User: What surface of the target, an archaeal HMA domain-containing protein, does this antibody Fv cover?
Target: MPPERVVFAIRGLECASCAIDVGRALERIPGILEVNINYVIDKGYVEFDPARISWEVVSKALADRGYAAVRTR
Starting Fv: VH: EVQLQESGPSLVKPSQTLSLTCSVTGVSVTDYNLNWIRKFPGNKFEYMGYIDVFGETYYNPSLKSRISFTRDTSKNQFYLKLNSVTTEDTATYYCAIYSYTIWGAGTTVTVSS VL: DVVMTQSPVSLPVSLGDQASISCRSSQSLVDSYGNIFLHWFLQKPGQSPKLLIYKLSNRASGVPDRFSGSGSGTDFTFKISRVEAEDLGVYFCFQRTGNSYTFGGGTKLEIK

Structure prediction before any mutation:
């Protein structure tokens, strides 16, 4: 079963170091394979093992940290 | 079905630029981070770098002065250029996506005069 | 750059044996957020590499539970509880720490 990927718009990023912290926090979640957060354009990319987590889980983890995220692709 | 296929010259002379193409079918090159990895004789792999879905690149510092990645969304292709090659660049070159779960078959490049 | 030392180079086994492969890193792979990005791959003859274990101990989708990964700091172990014929090939560890992306030298799993 191949990894699932999501590209998303993210709101609430106030600095480049905040984007790094968000990416590292997501990377700790079991099933996350790859995360890229682009502060300049307010977008993110996540690849994950769909047998372990879903976009809804990732989106909630971001929301719990104060970041609104909307899947765009 | 997602497939990756590497192509390019099998023989390159020292000091020249190696140019390789990764052709992607089944998904768009703009949907995933795209990686180049090479395997030297003797079962030694080297991670070369990636281009992300946003077009930003990361290059292995050992190659950073010599390497560049680009992509062509209309042809659905991903490219590697490696300048100033030496015999130590002789390897099988792979492209990969899905966080290294899908790899191309690899293409072997020999650098020799 | 982080050096990964993998042992043994060759591991002859009988089918049904337990197999154990080691990777050691030249520095800790634990990042400042507690993540360990250590992965294990299998490359069978004539095939491309296949991801088996990601982020230390997580089995990739479709990978049987006889495969496992563990470790801490600088010492990492990959195990097969009962080797099957389909498991033969060369195993590699691979790590990402900051801007360092490096592979171990490989371990050939082969029949005695």
């Amino acid at each position: 079963m191949p990894p699932e990927r999501v590209v998303f718009a993210i709101r609430g990023l106030e600095c480049a170091s905040c984007a790094i912290d968000v990416g590292r926090a997501l990377e700790r979640i079991p099933g996350i394979l790859e995360v890229n957060i682009n502060y300049v354009i307010d977008k993110g990319y996540v690849e994950f093992d769909p047998a372990r987590i879903s976009w809804e889980v990732v989106s909630k983890a971001l929301a719990d940290r104060g970041y609104a995220a909307v899947r765009t692709r | 079905e997602v497939q990756l296929q590497e192509s390019g010259p099998s023989l390159v002379k020292p000091s020249q630029t190696l140019s390789l193409t990764c052709s992607v079918t089944g998904v768009s090159v703009t949907d995933y981070n795209l990686n180049w990895i090479r395997k030297f004789p003797g079962n030694k792999f080297e991670y070369m770098g990636y281009i992300d879905v946003f077009g930003e690149t990361y290059y292995n510092p050992s190659l950073k002065s010599r390497i560049s990645f680009t992509r062509d969304t209309s042809k659905n292709q991903f490219y590697l250029k490696l300048n100033s090659v030496t015999t130590e660049d002789t390897a099988t070159y792979y492209c990969a996506i899905y966080s290294y779960t899908i790899w191309g078959a690899g293409t072997t490049v020999t650098v020799s005069s | 750059d982080v050096v990964m030392t993998q042992s043994p180079v060759s591991l002859p086994v009988s089918l049904g044996d337990q197999a154990s492969i080691s990777c050691r890193s030249s520095q800790s792979l634990v990042d400042s957020y507690g993540n360990i990005f250590l992965h294990w791959f299998l490359q069978k003859p004539g095939q491309s590499p296949k991801l088996l274990i990601y982020k230390l101990s997580n089995r990739a989708s479709g990978v049987p539970d006889r495969f496992s990964g563990s470790g801490s700091g600088t010492d990492f172990t990959f195990k097969i509880s009962r080797v099957e014929a389909e498991d033969l090939g060369v195993y590699f560890c691979f790590q990402r720490t900051g801007n360092s992306y490096t592979f171990g030298g490989g371990t050939k799993l082969e029949i005695k």

Model: It covers a face of strands, a neighboring helix and nearby loops. Numbering runs sequentially along each chain. All structures and outcomes here come from computer prediction, not experiment.

User: Heavy-chain Asp31 salt-bridges target Arg5 and Arg73; light-chain Asn35 hydrogen-bonds the backbone of target Arg24 and Arg28. True or false: heavy-chain D31Y + light-chain N35Q weakens binding.

Model: True, predicted binding is far weaker, with no reliable pose. Losing the charge that pairs with two arginines may contribute.

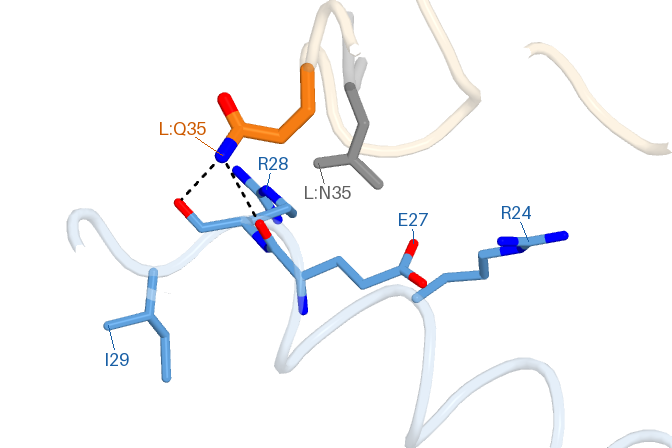
Light-chain N35Q near target Arg24, Glu27 and Arg28, with the old side chain gray, the new orange and the target blue. Here and below, any dashes link polar atoms that lie close in one sampled model; a bond that most other predictions lack is treated as absent in the text.

User: Heavy-chain Asp31 and Tyr32 contact target Arg5, while light-chain Tyr54 meets target Leu33 and light-chain Ser61 target Met1. How does heavy-chain D31W + Y32W with light-chain Y54W + S61V fare?

Model: Far worse in prediction, and its placement is uncertain. Three tryptophans may crowd the interface.

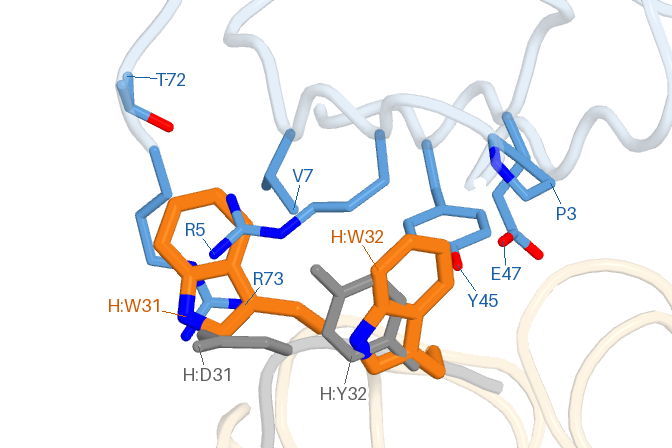
Heavy-chain D31W + Y32W, overlaid on the earlier pose, near target Arg5 and Arg73.

User: Heavy-chain Asn33 hydrogen-bonds target Glu34 and Asn36. Does heavy-chain N33P + light-chain S61N, the latter beside target Met1, lose or gain affinity?

Model: It loses predicted affinity and lacks a dependable pose. Proline cannot donate hydrogen bonds, which may matter here.

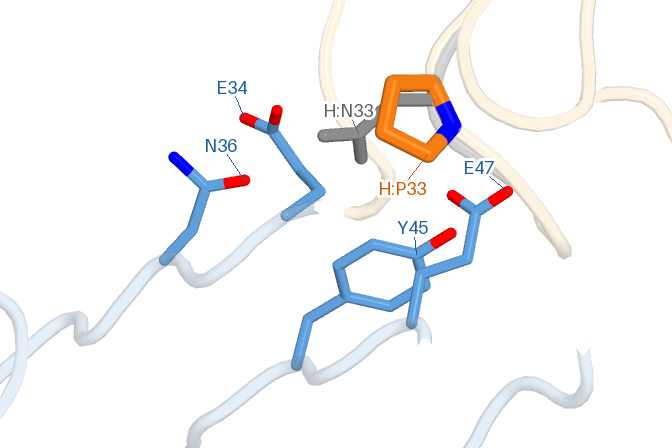
Heavy-chain N33P near target Glu34, Asn36 and Tyr45.

User: Heavy-chain Phe54 lies against target Ile41 and Tyr45, Tyr98 against target Pro2 and Pro3, and Ser99 hydrogen-bonds target Glu47. Estimate the effect of heavy-chain F54M + Y98S + S99R with light-chain Y54M.

Model: It likely impairs binding greatly. No trustworthy pose emerges, perhaps because three packing rings disappear together.

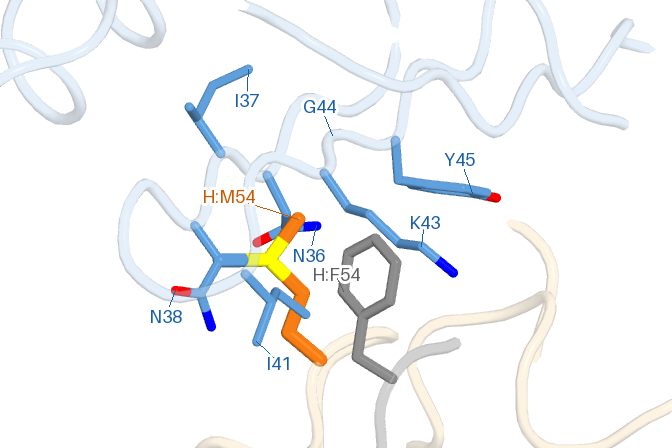
Heavy-chain F54M near target Asn38, Ile41 and Tyr45.

User: In the light chain, Tyr33 contacts target Asp21 and Arg24, Phe37 and Arg96 meet target Glu27, and Ser61 touches target Met1. Does light-chain Y33L + F37W + S61Y + R96K bind more tightly or loosely?

Model: More tightly, by prediction, so it becomes the template, the design to beat. Light-chain Leu33 lies against target Arg24 and Arg28, Trp37 adds target Leu33, Tyr61 adds target Pro2, and Lys96 salt-bridges target Glu34 instead. Broader packing may outweigh the lost hydrogen bonds, though no substitution is isolated.

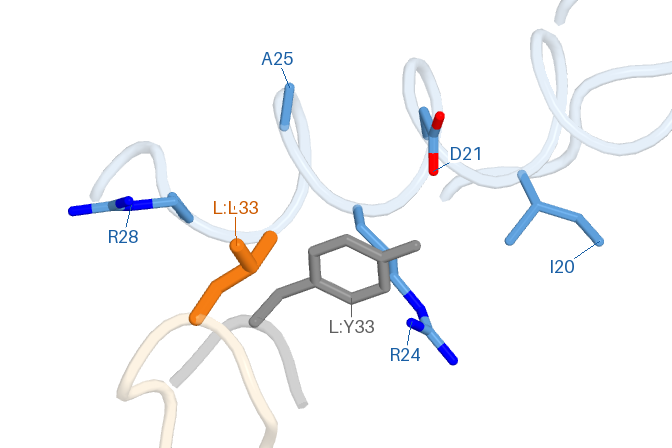
Light-chain Y33L near target Asp21, Arg24 and Arg28.

User: Heavy-chain Thr101 touches target Pro3, and light-chain Asn35 target Arg28. After heavy-chain T101V + light-chain N35R, is binding more or less avid?

Model: Much less avid, the prediction suggests, with no settled pose. The new arginine might repel target Arg28.

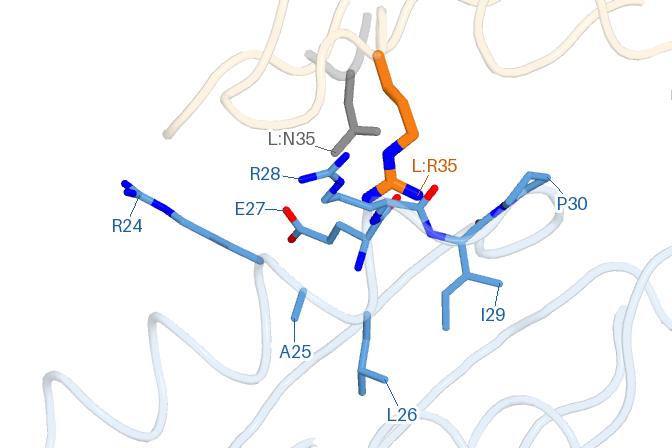
Light-chain N35R, overlaid on the earlier pose, near target Arg24 and Arg28.

User: Heavy-chain Tyr98 rests on target Pro2 and Pro3; light-chain framework Tyr54 covers target Leu33 and hydrogen-bonds target Asp49 and Arg52. True or false: heavy-chain Y98F + light-chain Y54N weakens binding.

Model: True, modelled binding drops sharply and the pose is unresolved. Asparagine probably cannot provide both tyrosine's packing and its reach.

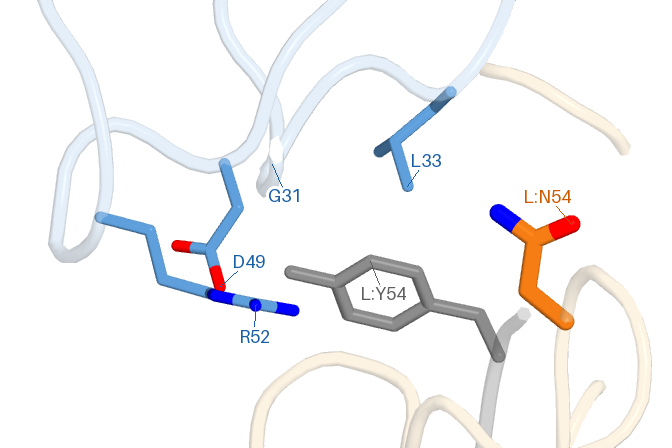
Light-chain Y54N near target Leu33, Asp49 and Arg52.

User: Heavy-chain Tyr32, Phe54 and Ser99 contact target Arg5, Tyr45 and Glu47 respectively; light-chain Asp31 sits near the like-charged target Glu27. How does heavy-chain Y32Q + F54W + S99L with light-chain D31R fare?

Model: Far worse computationally, without a credible pose. Any charge relief may be outweighed by added bulk and the loss of serine's hydroxyl.

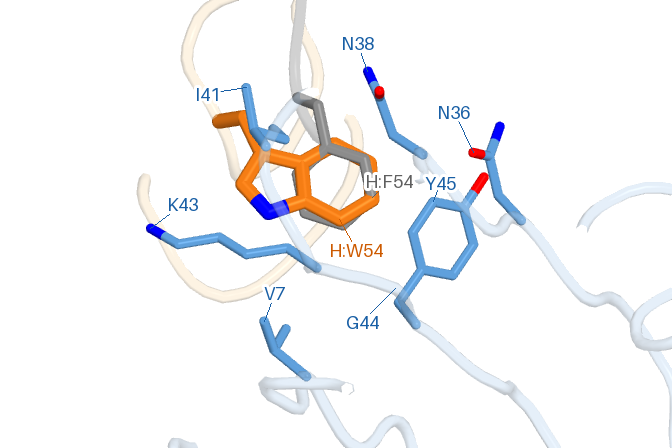
Heavy-chain F54W near target Val7, Ile41 and Tyr45.

User: Heavy-chain Val53 touches target Val7 and Tyr45. Does heavy-chain V53I + light-chain N35D, the latter beside target Arg28, lose or gain affinity?

Model: It loses much predicted affinity, and no firm pose forms. The contacts don't explain why such modest changes cost so much.

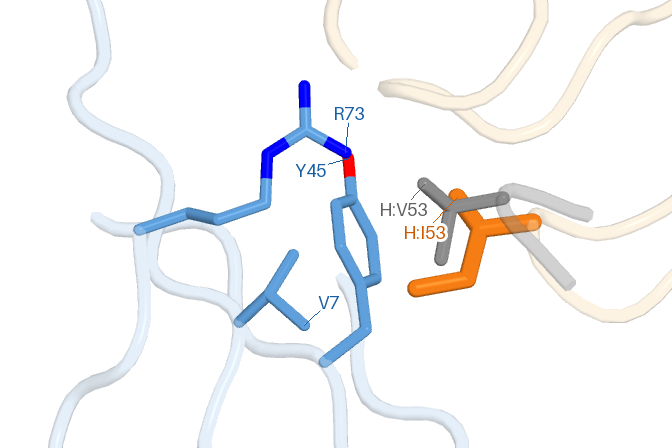
Heavy-chain V53I near target Val7 and Tyr45.

User: Heavy-chain Thr30 bonds through its backbone to target Arg73, and heavy-chain Asn33 hydrogen-bonds target Asn36 and Tyr45. Estimate the effect of heavy-chain T30N + N33L.

Model: It likely impairs binding. Both backbone bonds survive and the leucine meets target Glu34 and Tyr45, but the bond to target Asn36 goes, as does packing on target Val7 and Arg28. A purely nonpolar side chain may suit this polar spot poorly.

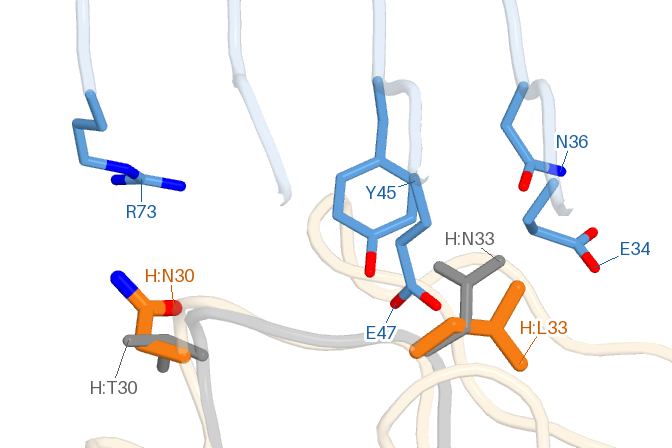
Heavy-chain T30N + N33L near target Asn36, Tyr45 and Arg73.

User: Heavy-chain Tyr32 and Asn33 contact target Arg5 and Asn36; light-chain Asn35 and Tyr61 contact target Arg28 and Met1. Does heavy-chain Y32F + N33H with light-chain N35H + Y61M bind more tightly or loosely?

Model: Far more loosely, as modelled, with no clear pose. The cause is uncertain, though every variant replacing light-chain Asn35 so far has fallen steeply.

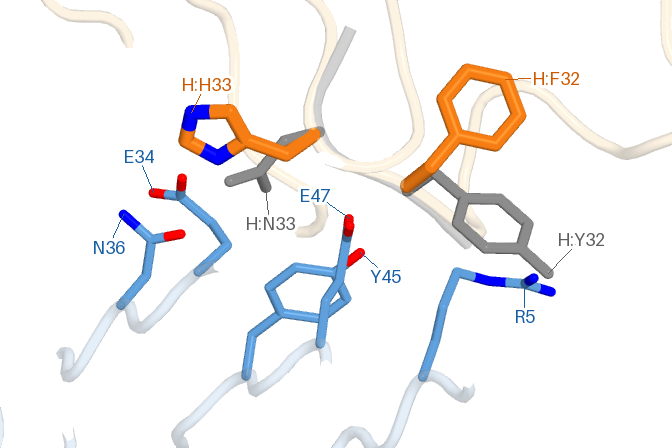
Heavy-chain Y32F + N33H near target Arg5, Asn36 and Tyr45.

User: Heavy-chain Asp31 pairs with target Arg5 and Arg73; light-chain Trp37 covers target Glu27 and Leu33. After heavy-chain D31S + light-chain W37S, is binding more or less avid?

Model: Far less avid in prediction, and the pose is doubtful. Serines plausibly replace neither the charge nor the broad ring.

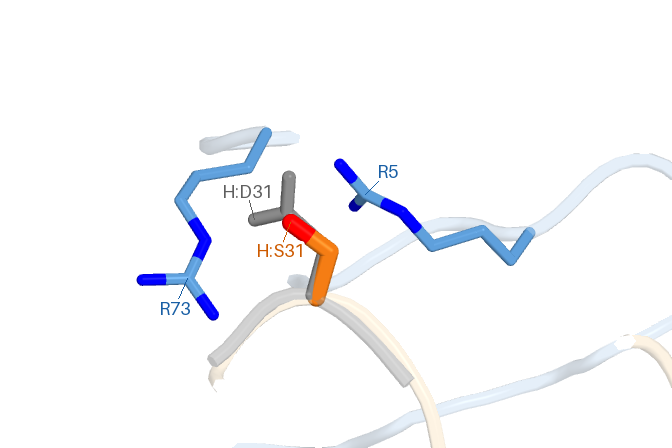
Heavy-chain D31S, overlaid on the earlier pose, near target Arg5 and Arg73.

User: Light-chain Tyr61 touches target Met1 and Pro2, while light-chain Asn99 has no stable contact. True or false: light-chain Y61S + N99Y weakens binding.

Model: False, predicted binding strengthens, making this the template. The restored serine keeps the bond to target Met1's backbone, and the new tyrosine makes no lasting contact. Packing on target Pro2 and Arg28 shrinks, so contacts don't explain the gain.

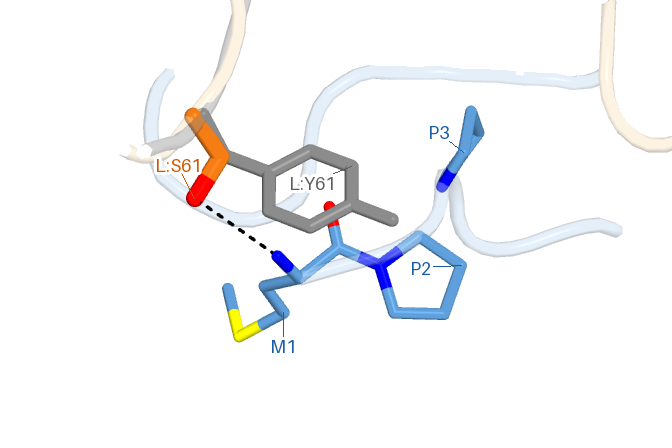
Light-chain Y61S near target Met1 and Pro2.

User: Heavy-chain Asp31 and Tyr98 contact target Arg5 and Pro3; light-chain Ser32 grazes target Arg24, which light-chain Leu33 lies against. How does heavy-chain D31P + Y98D with light-chain S32V + L33R fare?

Model: Far worse, by computation, with no convincing pose. It removes the salt-bridging aspartate and puts arginine beside target arginines, both plausible costs.

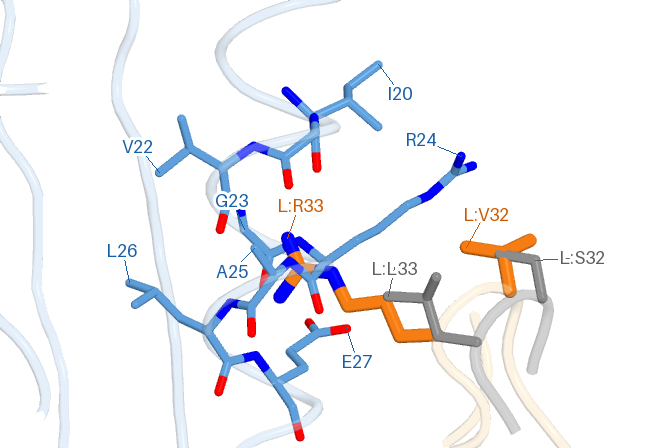
Light-chain S32V + L33R, overlaid on the earlier pose, near target Asp21 and Arg24.

User: Heavy-chain Tyr50, Phe54 and Ser99 contact target Asn36, Tyr45 and Glu47; light-chain Tyr54 hydrogen-bonds target Asp49. Does heavy-chain Y50F + F54Y + S99D with light-chain Y54F lose or gain affinity?

Model: Predicted affinity falls steeply, leaving the pose undetermined. The aspartate may repel target Glu47, and three hydrogen-bonding hydroxyls vanish.

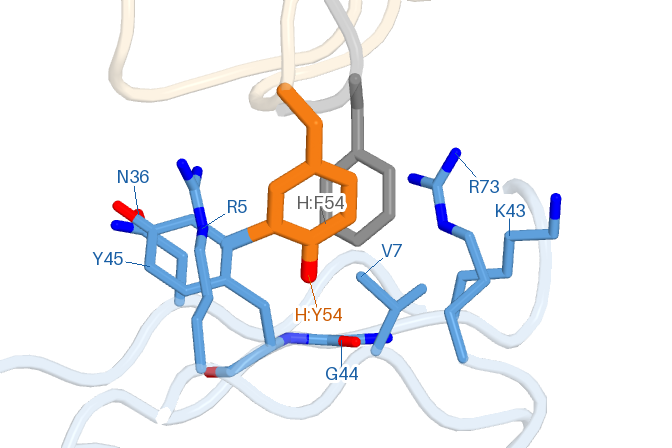
Heavy-chain F54Y near target Val7, Lys43 and Tyr45.

User: Heavy-chain Asn33 bonds target Asn36 and Tyr45, Tyr98 covers target Pro2 and Pro3, and Tyr100 brushes target Glu34; light-chain Gly98 has no regular contact. Estimate the effect of heavy-chain N33H + Y98L + Y100F with light-chain G98Y.

Model: It likely improves binding and becomes the template. Heavy-chain His33 packs against target Glu34 and Tyr45, and heavy-chain Leu98 against target Pro3 and Arg5; the other two make no consistent contact. This packing may offset a lost salt bridge to target Arg5 and lost hydrogen bonds to target Asn36. N33H also appeared in a much poorer variant, so context seems to matter.

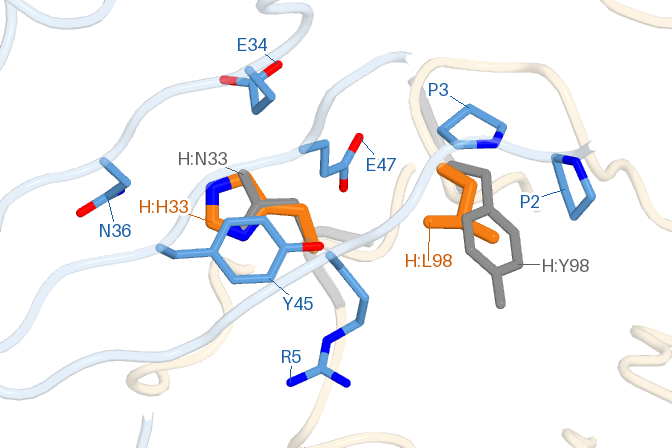
Heavy-chain N33H + Y98L near target Pro3, Arg5, Glu34 and Tyr45.

User: Heavy-chain Asp52 skims target Asn36; light-chain Gly34 has no persistent contact. Does heavy-chain D52N + light-chain G34D bind more tightly or loosely?

Model: More tightly, by prediction, so both are kept. The asparagine settles against target Asn36, perhaps fitting better without a charge. The new aspartate makes no stable contact, and heavy-chain Phe54 leaves target Val7.

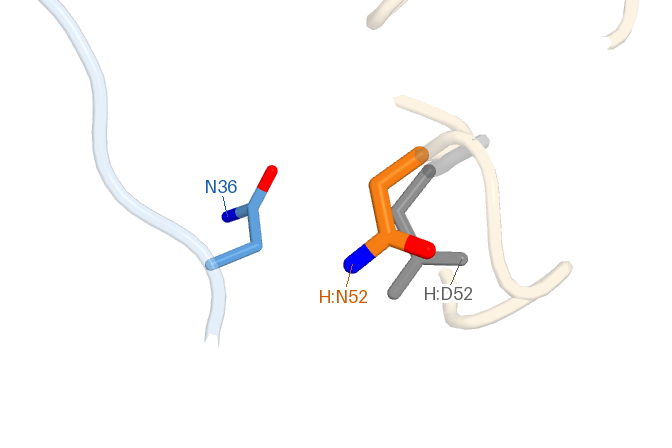
Heavy-chain D52N near target Asn36.

User: Which design is best overall?

Model: That one, predicted to bind far better than the start, with a confidently modelled interface: VH: EVQLQESGPSLVKPSQTLSLTCSVTGVSVTDYHLNWIRKFPGNKFEYMGYINVFGETYYNPSLKSRISFTRDTSKNQFYLKLNSVTTEDTATYYCAILSFTIWGAGTTVTVSS VL: DVVMTQSPVSLPVSLGDQASISCRSSQSLVDSLDNIWLHWFLQKPGQSPKLLIYKLSNRASGVPDRFSGSGSGTDFTFKISRVEAEDLGVYFCFQKTYYSYTFGGGTKLEIK

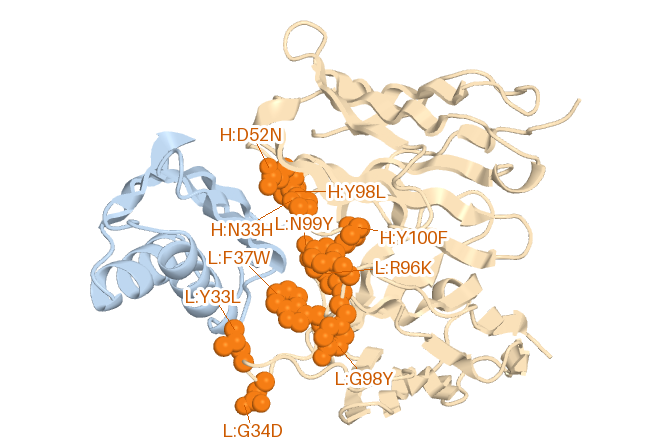
The final complex, with the target pale blue, the binder pale orange and side chains differing from the start as orange spheres.

User: What does this target want from a binder?

Model: Substitutions always came in groups, so individual preferences are inferences. In the heavy chain, the predictions favor acidic Asp31 by target Arg5 and Arg73, Phe54 against target Ile41 and Tyr45, and small, polar Ser99 at target Glu47. The best design adds heavy-chain His33, a polar ring that packs on target Tyr45 and, in the final model, hydrogen-bonds target Asn36, alongside neutral Asn52 and nonpolar Leu98.

In the light chain, they favor Leu33 and Asn35 along the target helix, broad Trp37 and hydrogen-bonding Tyr54 over target Leu33, and basic Lys96 at target Glu34.

They argue against placing like charges beside target Arg24, Arg28 or Glu47, and against replacing heavy-chain Asp31, Phe54 or Ser99, or light-chain Asn35 or Tyr54, since every variant doing so was predicted to fare far worse.